# A nanobody against an Lrp/AsnC family regulator

The target was an Lrp/AsnC family transcriptional regulator from Rhodobacterales, possibly a single domain of it.

Target sequence: MSTCVFIQLRCKPGTTYEVANEIVLRELHSELYSTSGNYDLLLKLYVDEDNDVGKFVNDNLLDIPNIERSLTTLTFKAF

Starting nanobody, numbered sequentially: QVQLQESGGGLVQPGGSLRLSCAASGTSSLSGSTGWYRQAPGKERELVASIYRTGETRYAESVEGRFTISRDNVKNTLYLQMNSLKPEDTAMYYCRDYRSSSWGQGTQVTVSS

This is the structural model for those sequences.
């Protein structure tokens, strides 16, 4: 069973597509969009219930260059 | 749950070579996007090389031209061929499957004169 998680990423100016490309190559995403506002990317992914979301984010996203900030949103129920 | 086990580390002289292996068991496979990382004492873990499901590879600048990542999908095994080893390559080496967030226990590589 998996939990749906949304992650917003703020990237260094001019690097958003480099960051997105690495996420795609690592096959981390279910969906990935560029966005306006305070963040540059919106990532939807699923984490197995046995895994720690924080560890997953740290292990996968924090070693990708050019990410300045991330905001993780857990979900509880889909309607 | 993926279980990963690294092997092939050891003590080697500068200029020498080692080949690391990472075997996967369980329900996941190493046919997806994977990588090798290393961690020297007192430093953060760093990415050394990636191999993606497409077969494309990428390397840290410090190892490009000396290290080669490869994969045998039949044996479900990831490899790192390390040539022209330097003392700064001394570290614990870990393999990682990106999607499962699984790490191995590591294998020690020590390069000393």
């Amino acid at each position: 069973m998996s939990t749906c998680v949304f992650i917003q990423l703020r990237c260094k100016p001019g690097t958003t597509y480099e960051v997105a490309n690495e996420i795609v190559l690592r096959e981390l995403h279910s969906e990935l969009y560029s966005t306006s506002g305070n963040y540059d990317l919106l990532l939807k992914l699923y984490v197995d219930e046995d895994n720690d979301v924080g560890k997953f984010v740290n292990d996968n996203l924090l070693d990708i260059p050019n990410i300045e900030r991330s905001l993780t949103t857990l979900t509880f129920k889909a309607f | 749950q993926v279980q990963l086990q690294e092997s092939g580390g050891g003590l080697v002289q500068p200029g020498g070579s080692l080949r690391l292996s990472c075997a996967a068991s369980g329900t996941s496979s190493l046919s997806g996007s994977t990588g090798w990382y290393r961690q020297a004492p007192g430093k953060e873990r760093e990415l050394v090389a990636s191999i993606y499901r497409t077969g494309e590879t990428r390397y840290a600048e410090s190892v490009e031209g000396r290290f080669t990542i490869s994969r045998d999908n039949v044996k479900n095994t990831l490899y790192l061929q390390m040539n022209s080893l330097k003392p700064e390559d001394t570290a614990m080496y870990y393999c990682r499957d990106y999607r499962s967030s699984s790490w191995g226990q590591g294998t020690q590589v020590t390069v000393s004169s």

All structures and changes in binding were computed predictions, not laboratory measurements.

## Round 1: S33Q and Y98D

The predicted binding outlook for S33Q with Y98D was strongly negative. In the parent, S33 of CDR1 hydrogen-bonded to the backbone of target L25, and both S33 and Y98 of CDR3 lay against target R26. The variant could not be placed reliably. Crowding at 33 or loss of the ring at 98 may have been responsible.

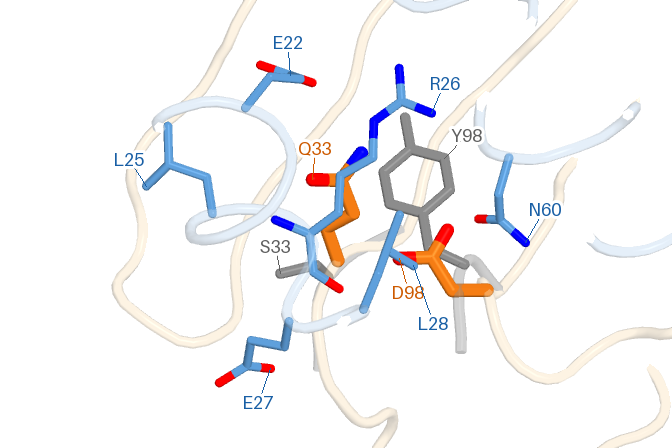
S33Q and Y98D overlaid on the parent's pose near target L25 and R26, with old side chains gray, new ones orange and target residues blue. Here and below, any dashes link polar atoms that lie close in one sampled model; the description keeps to bonds found in a majority of the models.

## Round 2: R58K

Predicted binding went up with R58K. Arginine and lysine at this CDR2 position each formed a salt bridge with target E22, so the contacts did not explain the gain. The variant became the parent.

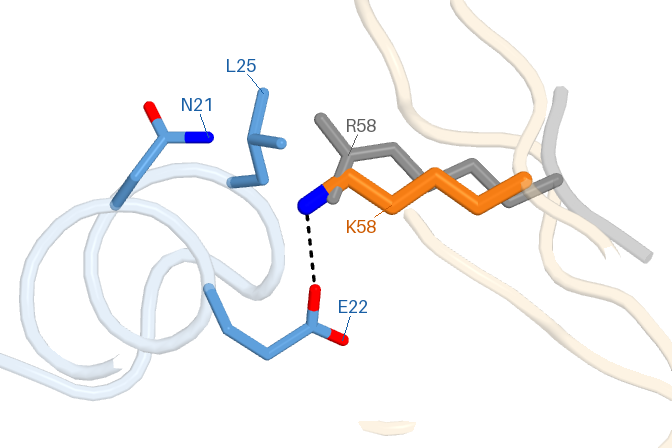
R58K beside target N21, E22 and L25.

## Round 3: R99K

Per the model, R99K probably left recognition of the target intact. Either side chain in CDR3 only grazed target E27 and F56, and the positive charge was conserved. The parent kept R99.

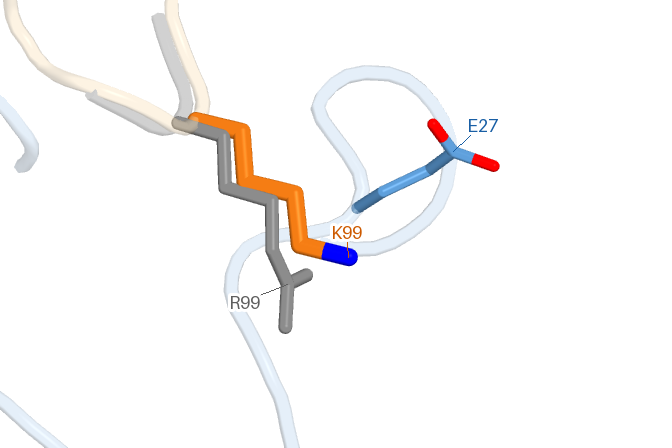
R99K near target E27.

## Round 4: S33W, R96N and R99F

With S33W, R96N and R99F, the modelled complex seemed far more loosely bound. The parent's R96, in CDR3, had hydrogen-bonded to target N60 and the backbone of target D59. The mutations shortened that side chain, removed the charge at 99 and put a bulky indole where serine had met the target backbone. No dependable binding mode emerged, and their effects could not be separated.

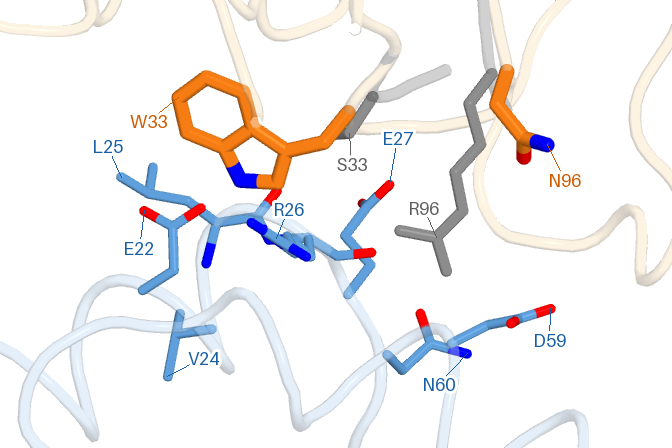
S33W and R96N overlaid on the parent's pose, with target L25, R26, D59 and N60.

## Round 5: S33D and K58M

For S33D with K58M, the computed outlook was much poorer, and the binder's placement became uncertain. Methionine could not preserve the salt bridge from K58 to target E22. Aspartate at 33 lacked serine's hydrogen-bond donor and would have brought negative charge near target E27. Either change could have contributed.

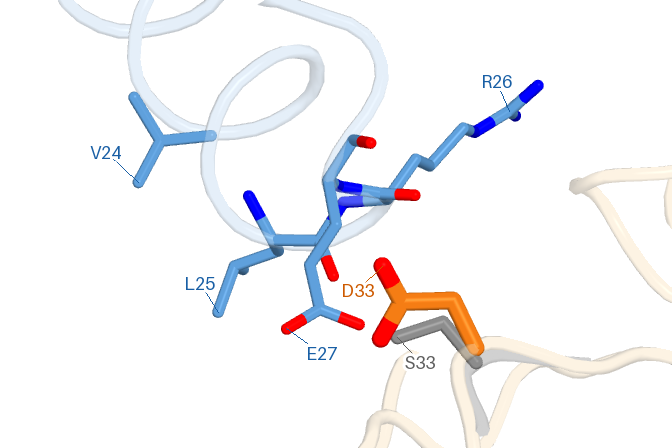
S33D overlaid on the parent's pose, with target L25, R26 and E27.

## Round 6: E56R

Predicted binding went down with E56R. The CDR2 glutamate had only brushed target L25, and arginine made similarly faint contact with target N21 and L25. Elsewhere, binder R96 lost its bond to the backbone of target D59 and its proximity to target R26, while binder S100 and S101 gained bonds to target N60 and N51, respectively. These mixed changes gave no clear cause, and E56 stayed.

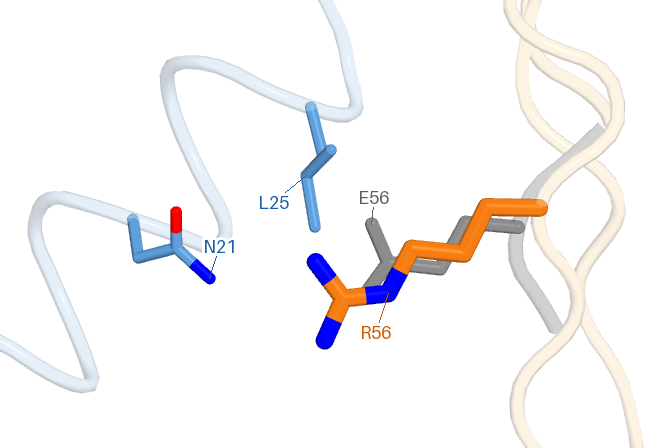
E56R near target N21 and L25.

## Round 7: S33N, E56Q and Y98V

According to the model, S33N, E56Q and Y98V together probably impaired recognition severely. No trustworthy arrangement was available for comparing contacts. Valine could hardly have reproduced the broad face that Y98 presented to target R26, but the mutations at 33 and 56 prevented a firm attribution.

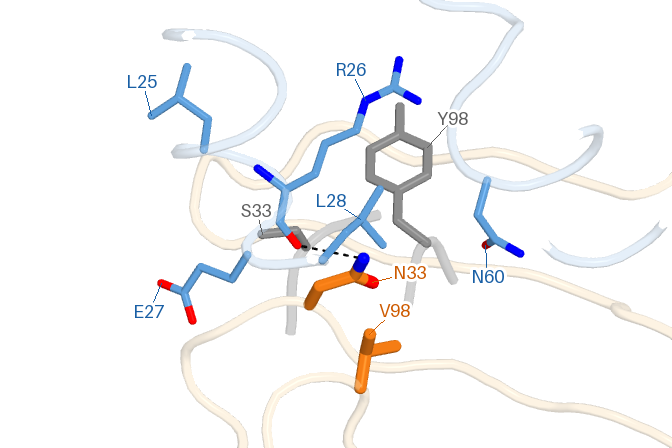
S33N and Y98V with target L25, R26, E27 and N60.

## Round 8: Y98F

With Y98F, the predicted complex seemed more tightly bound. The ring still rested on target R26, so that contact did not need the hydroxyl. The backbone of binder S100 gained a hydrogen bond to target N60, and binder S101 gained one to target N51. Binder R96 no longer sat near the like charge of target R26, although framework Y37 lost contact with target D63. Removing the hydroxyl may have let CDR3 settle more favorably. F98 was carried forward.

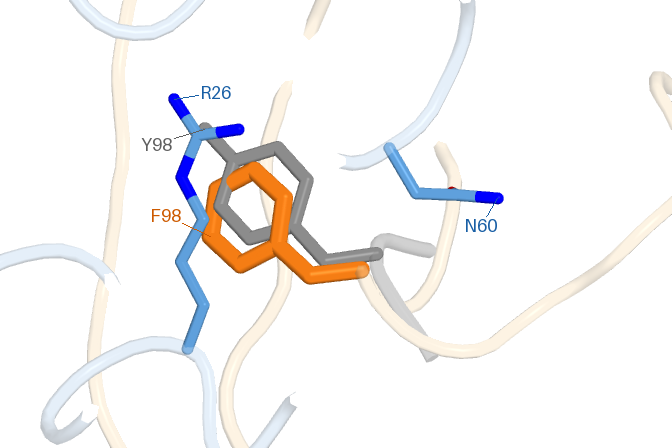
Y98F beside target R26 and N60.

## Round 9: S33G and F98Y

The modelled binding outlook for S33G with F98Y was negative. Glycine gave up serine's bond to target L25 and its packing against target R26, leaving only a glancing contact with target E27. Tyrosine still lay on R26, but the bonds from binder S100 and S101 disappeared, and binder R96 again approached that arginine. Undoing Y98F could itself have explained the decline, so the cost of glycine remained uncertain. The parent was retained.

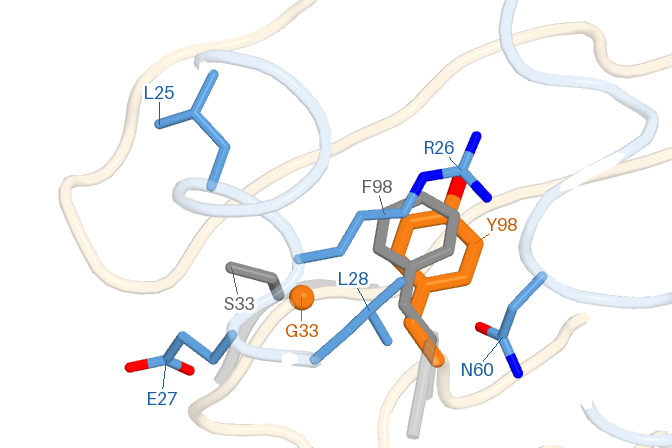
F98Y and S33G with target L25, R26, E27 and N60.

## Round 10: S33E, T54I and K58E

Predicted binding fell sharply with S33E, T54I and K58E, and the variant had no well-defined position on the target. In CDR2, T54 had scarcely reached target L25, whereas K58 had paired with target E22. Repulsion was a plausible cause, since the new glutamates at 33 and 58 would have lain near target E27 and E22.

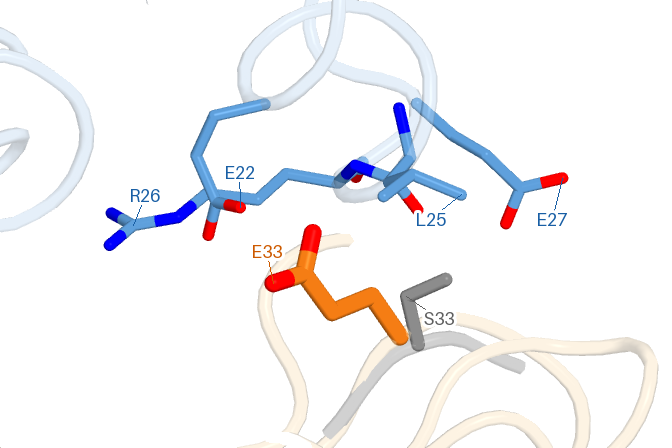
S33E overlaid on the parent's pose, with target E22, L25, R26 and E27.

## Round 11: S33N and T34L

Per the model, S33N with T34L probably enhanced recognition. Asparagine preserved serine's bond to the backbone of target L25 and its packing on target R26, and added a hydrogen bond to target E27. Neither threonine nor leucine at the neighboring CDR1 position touched the target consistently. Binder Y37 regained target D63, while binder R96 lost its bond to the backbone of target D59.

The amide's extra bond offered a reasonable explanation, although L34 may have helped indirectly. Both mutations entered the parent. The result also suggested that the loss in round 7 had arisen from the context of S33N, perhaps the accompanying Y98V.

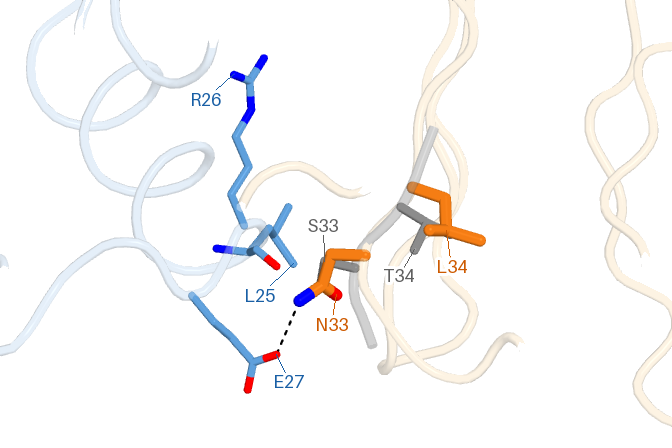
S33N and T34L with target L25, R26 and E27.

## Round 12: Y52L

With Y52L, the computed complex seemed much more loosely bound. Y52 in CDR2 had hydrogen-bonded to target E22 and packed against target E22 and L25. The leucine variant could not be positioned with confidence, suggesting that hydrophobicity alone was no substitute for a ring bearing a hydroxyl.

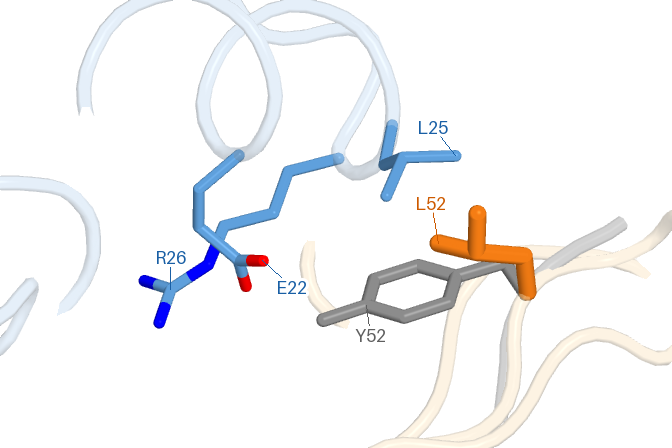
Y52L overlaid on the parent's pose, with target E22, L25 and R26.

## Round 13: R53Y and S101Y

The predicted outlook for R53Y with S101Y was roughly neutral. In CDR2, position 53 exchanged a salt bridge with target E27 for packing against it. In CDR3, S101 had touched target N51, whereas tyrosine spread across target V47, D48, N51 and F56 and bonded to the D48 backbone. The added surface may have offset the lost ion pair, but neither mutation was tried alone, and neither was kept.

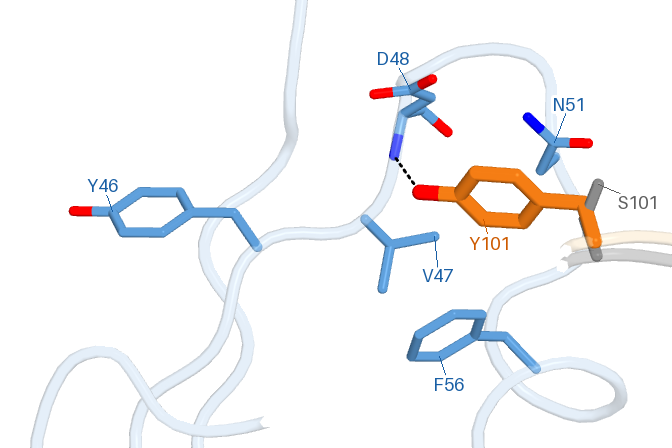
S101Y with target V47, D48, N51 and F56.

## Round 14: T57I, R96G and S100K

Computed binding rose with T57I, R96G and S100K. Glycine at 96 surrendered arginine's hydrogen bond to target N60. Lysine at 100 kept the bond from its own backbone to N60, bonded further to that residue, and engaged target D59 through packing and a hydrogen bond to the D59 backbone. Position 57 in CDR2 made no persistent contact before or after.

Binder R99 now packed against target F56 and bonded to target N60 and the backbone of target Y46, while binder Y37 released target D63. Glycine may have freed CDR3 to rearrange, but no mutation could be credited individually. All three were carried forward.

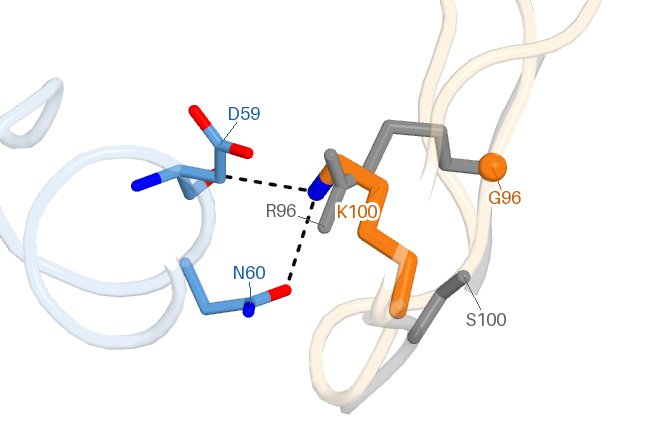
S100K and R96G with target D59 and N60.

## Round 15: F98Q

The model indicated that F98Q probably impaired recognition greatly, leaving no credible bound arrangement. Glutamine replaced the ring that had rested on target R26 with a flexible polar group. This isolated change supported the inference that the arginine favored an aromatic partner, possibly through cation–π attraction.

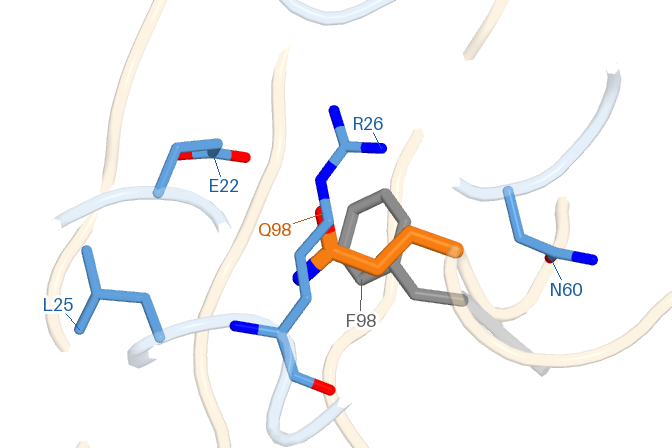
F98Q overlaid on the parent's pose, with target R26 and N60.

## Round 16: Y52N

With Y52N, the modelled complex seemed far less tightly bound, and its geometry was unresolved. The parent's tyrosine had lain across target E22, L25 and R26 while hydrogen-bonding to E22. Asparagine could donate hydrogen bonds but, like leucine, presumably lacked the necessary reach and flat surface.

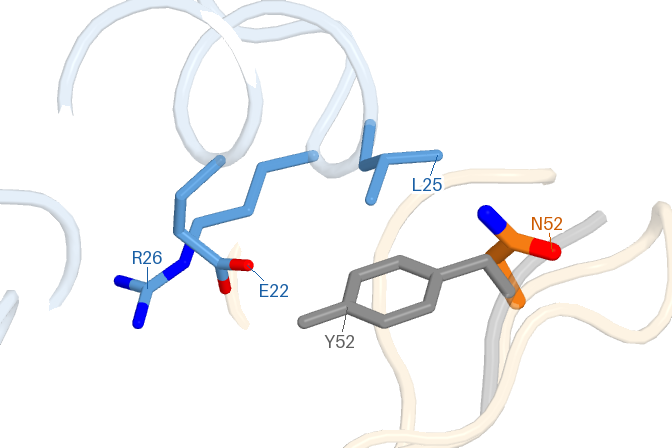
Y52N overlaid on the parent's pose, with target E22, L25 and R26.

## The final design and the target's preferences

The best design came from round 14 and was predicted to bind far better than the starting nanobody. It carried S33N, T34L, T57I, R58K, R96G, Y98F and S100K.

Final sequence: QVQLQESGGGLVQPGGSLRLSCAASGTSSLSGNLGWYRQAPGKERELVASIYRTGEIKYAESVEGRFTISRDNVKNTLYLQMNSLKPEDTAMYYCGDFRKSSWGQGTQVTVSS

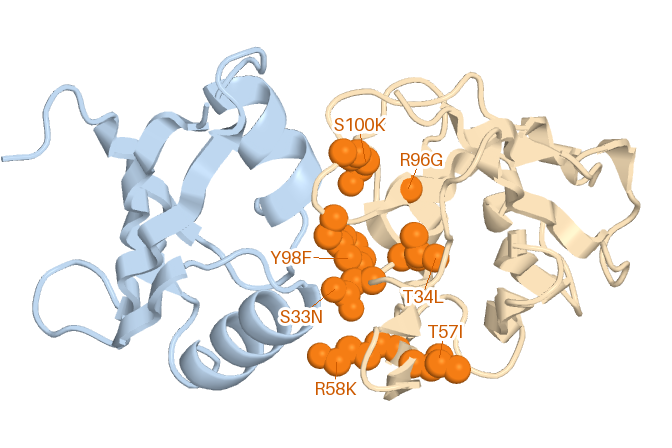
The final complex, with the target pale blue, the binder pale orange and side chains that differ from the start as orange spheres.

The predictions favored aromatic side chains against the target helix bearing E22, L25 and R26: tyrosine at binder position 52, and phenylalanine ahead of tyrosine at 98. Beside them, they favored a compact hydrogen-bond donor at 33, with asparagine, introduced alongside L34, reaching both the target backbone and target E27. Binder K58 and R53 complemented target E22 and E27, and lysine was preferred to arginine at 58.

At the target's F56, D59 and N60 patch, the favored arrangement used the long basic side chains of binder R99 and K100, together with framework W103 and with glycine at 96. Contact with target D63 appeared dispensable.

The predictions argued most clearly against removing the ring at binder position 52 or 98, and also against arginine at 56. Bulky or acidic residues at 33 and loss of the positive charge at 58 looked unfavorable too, although that evidence came only from combined mutations.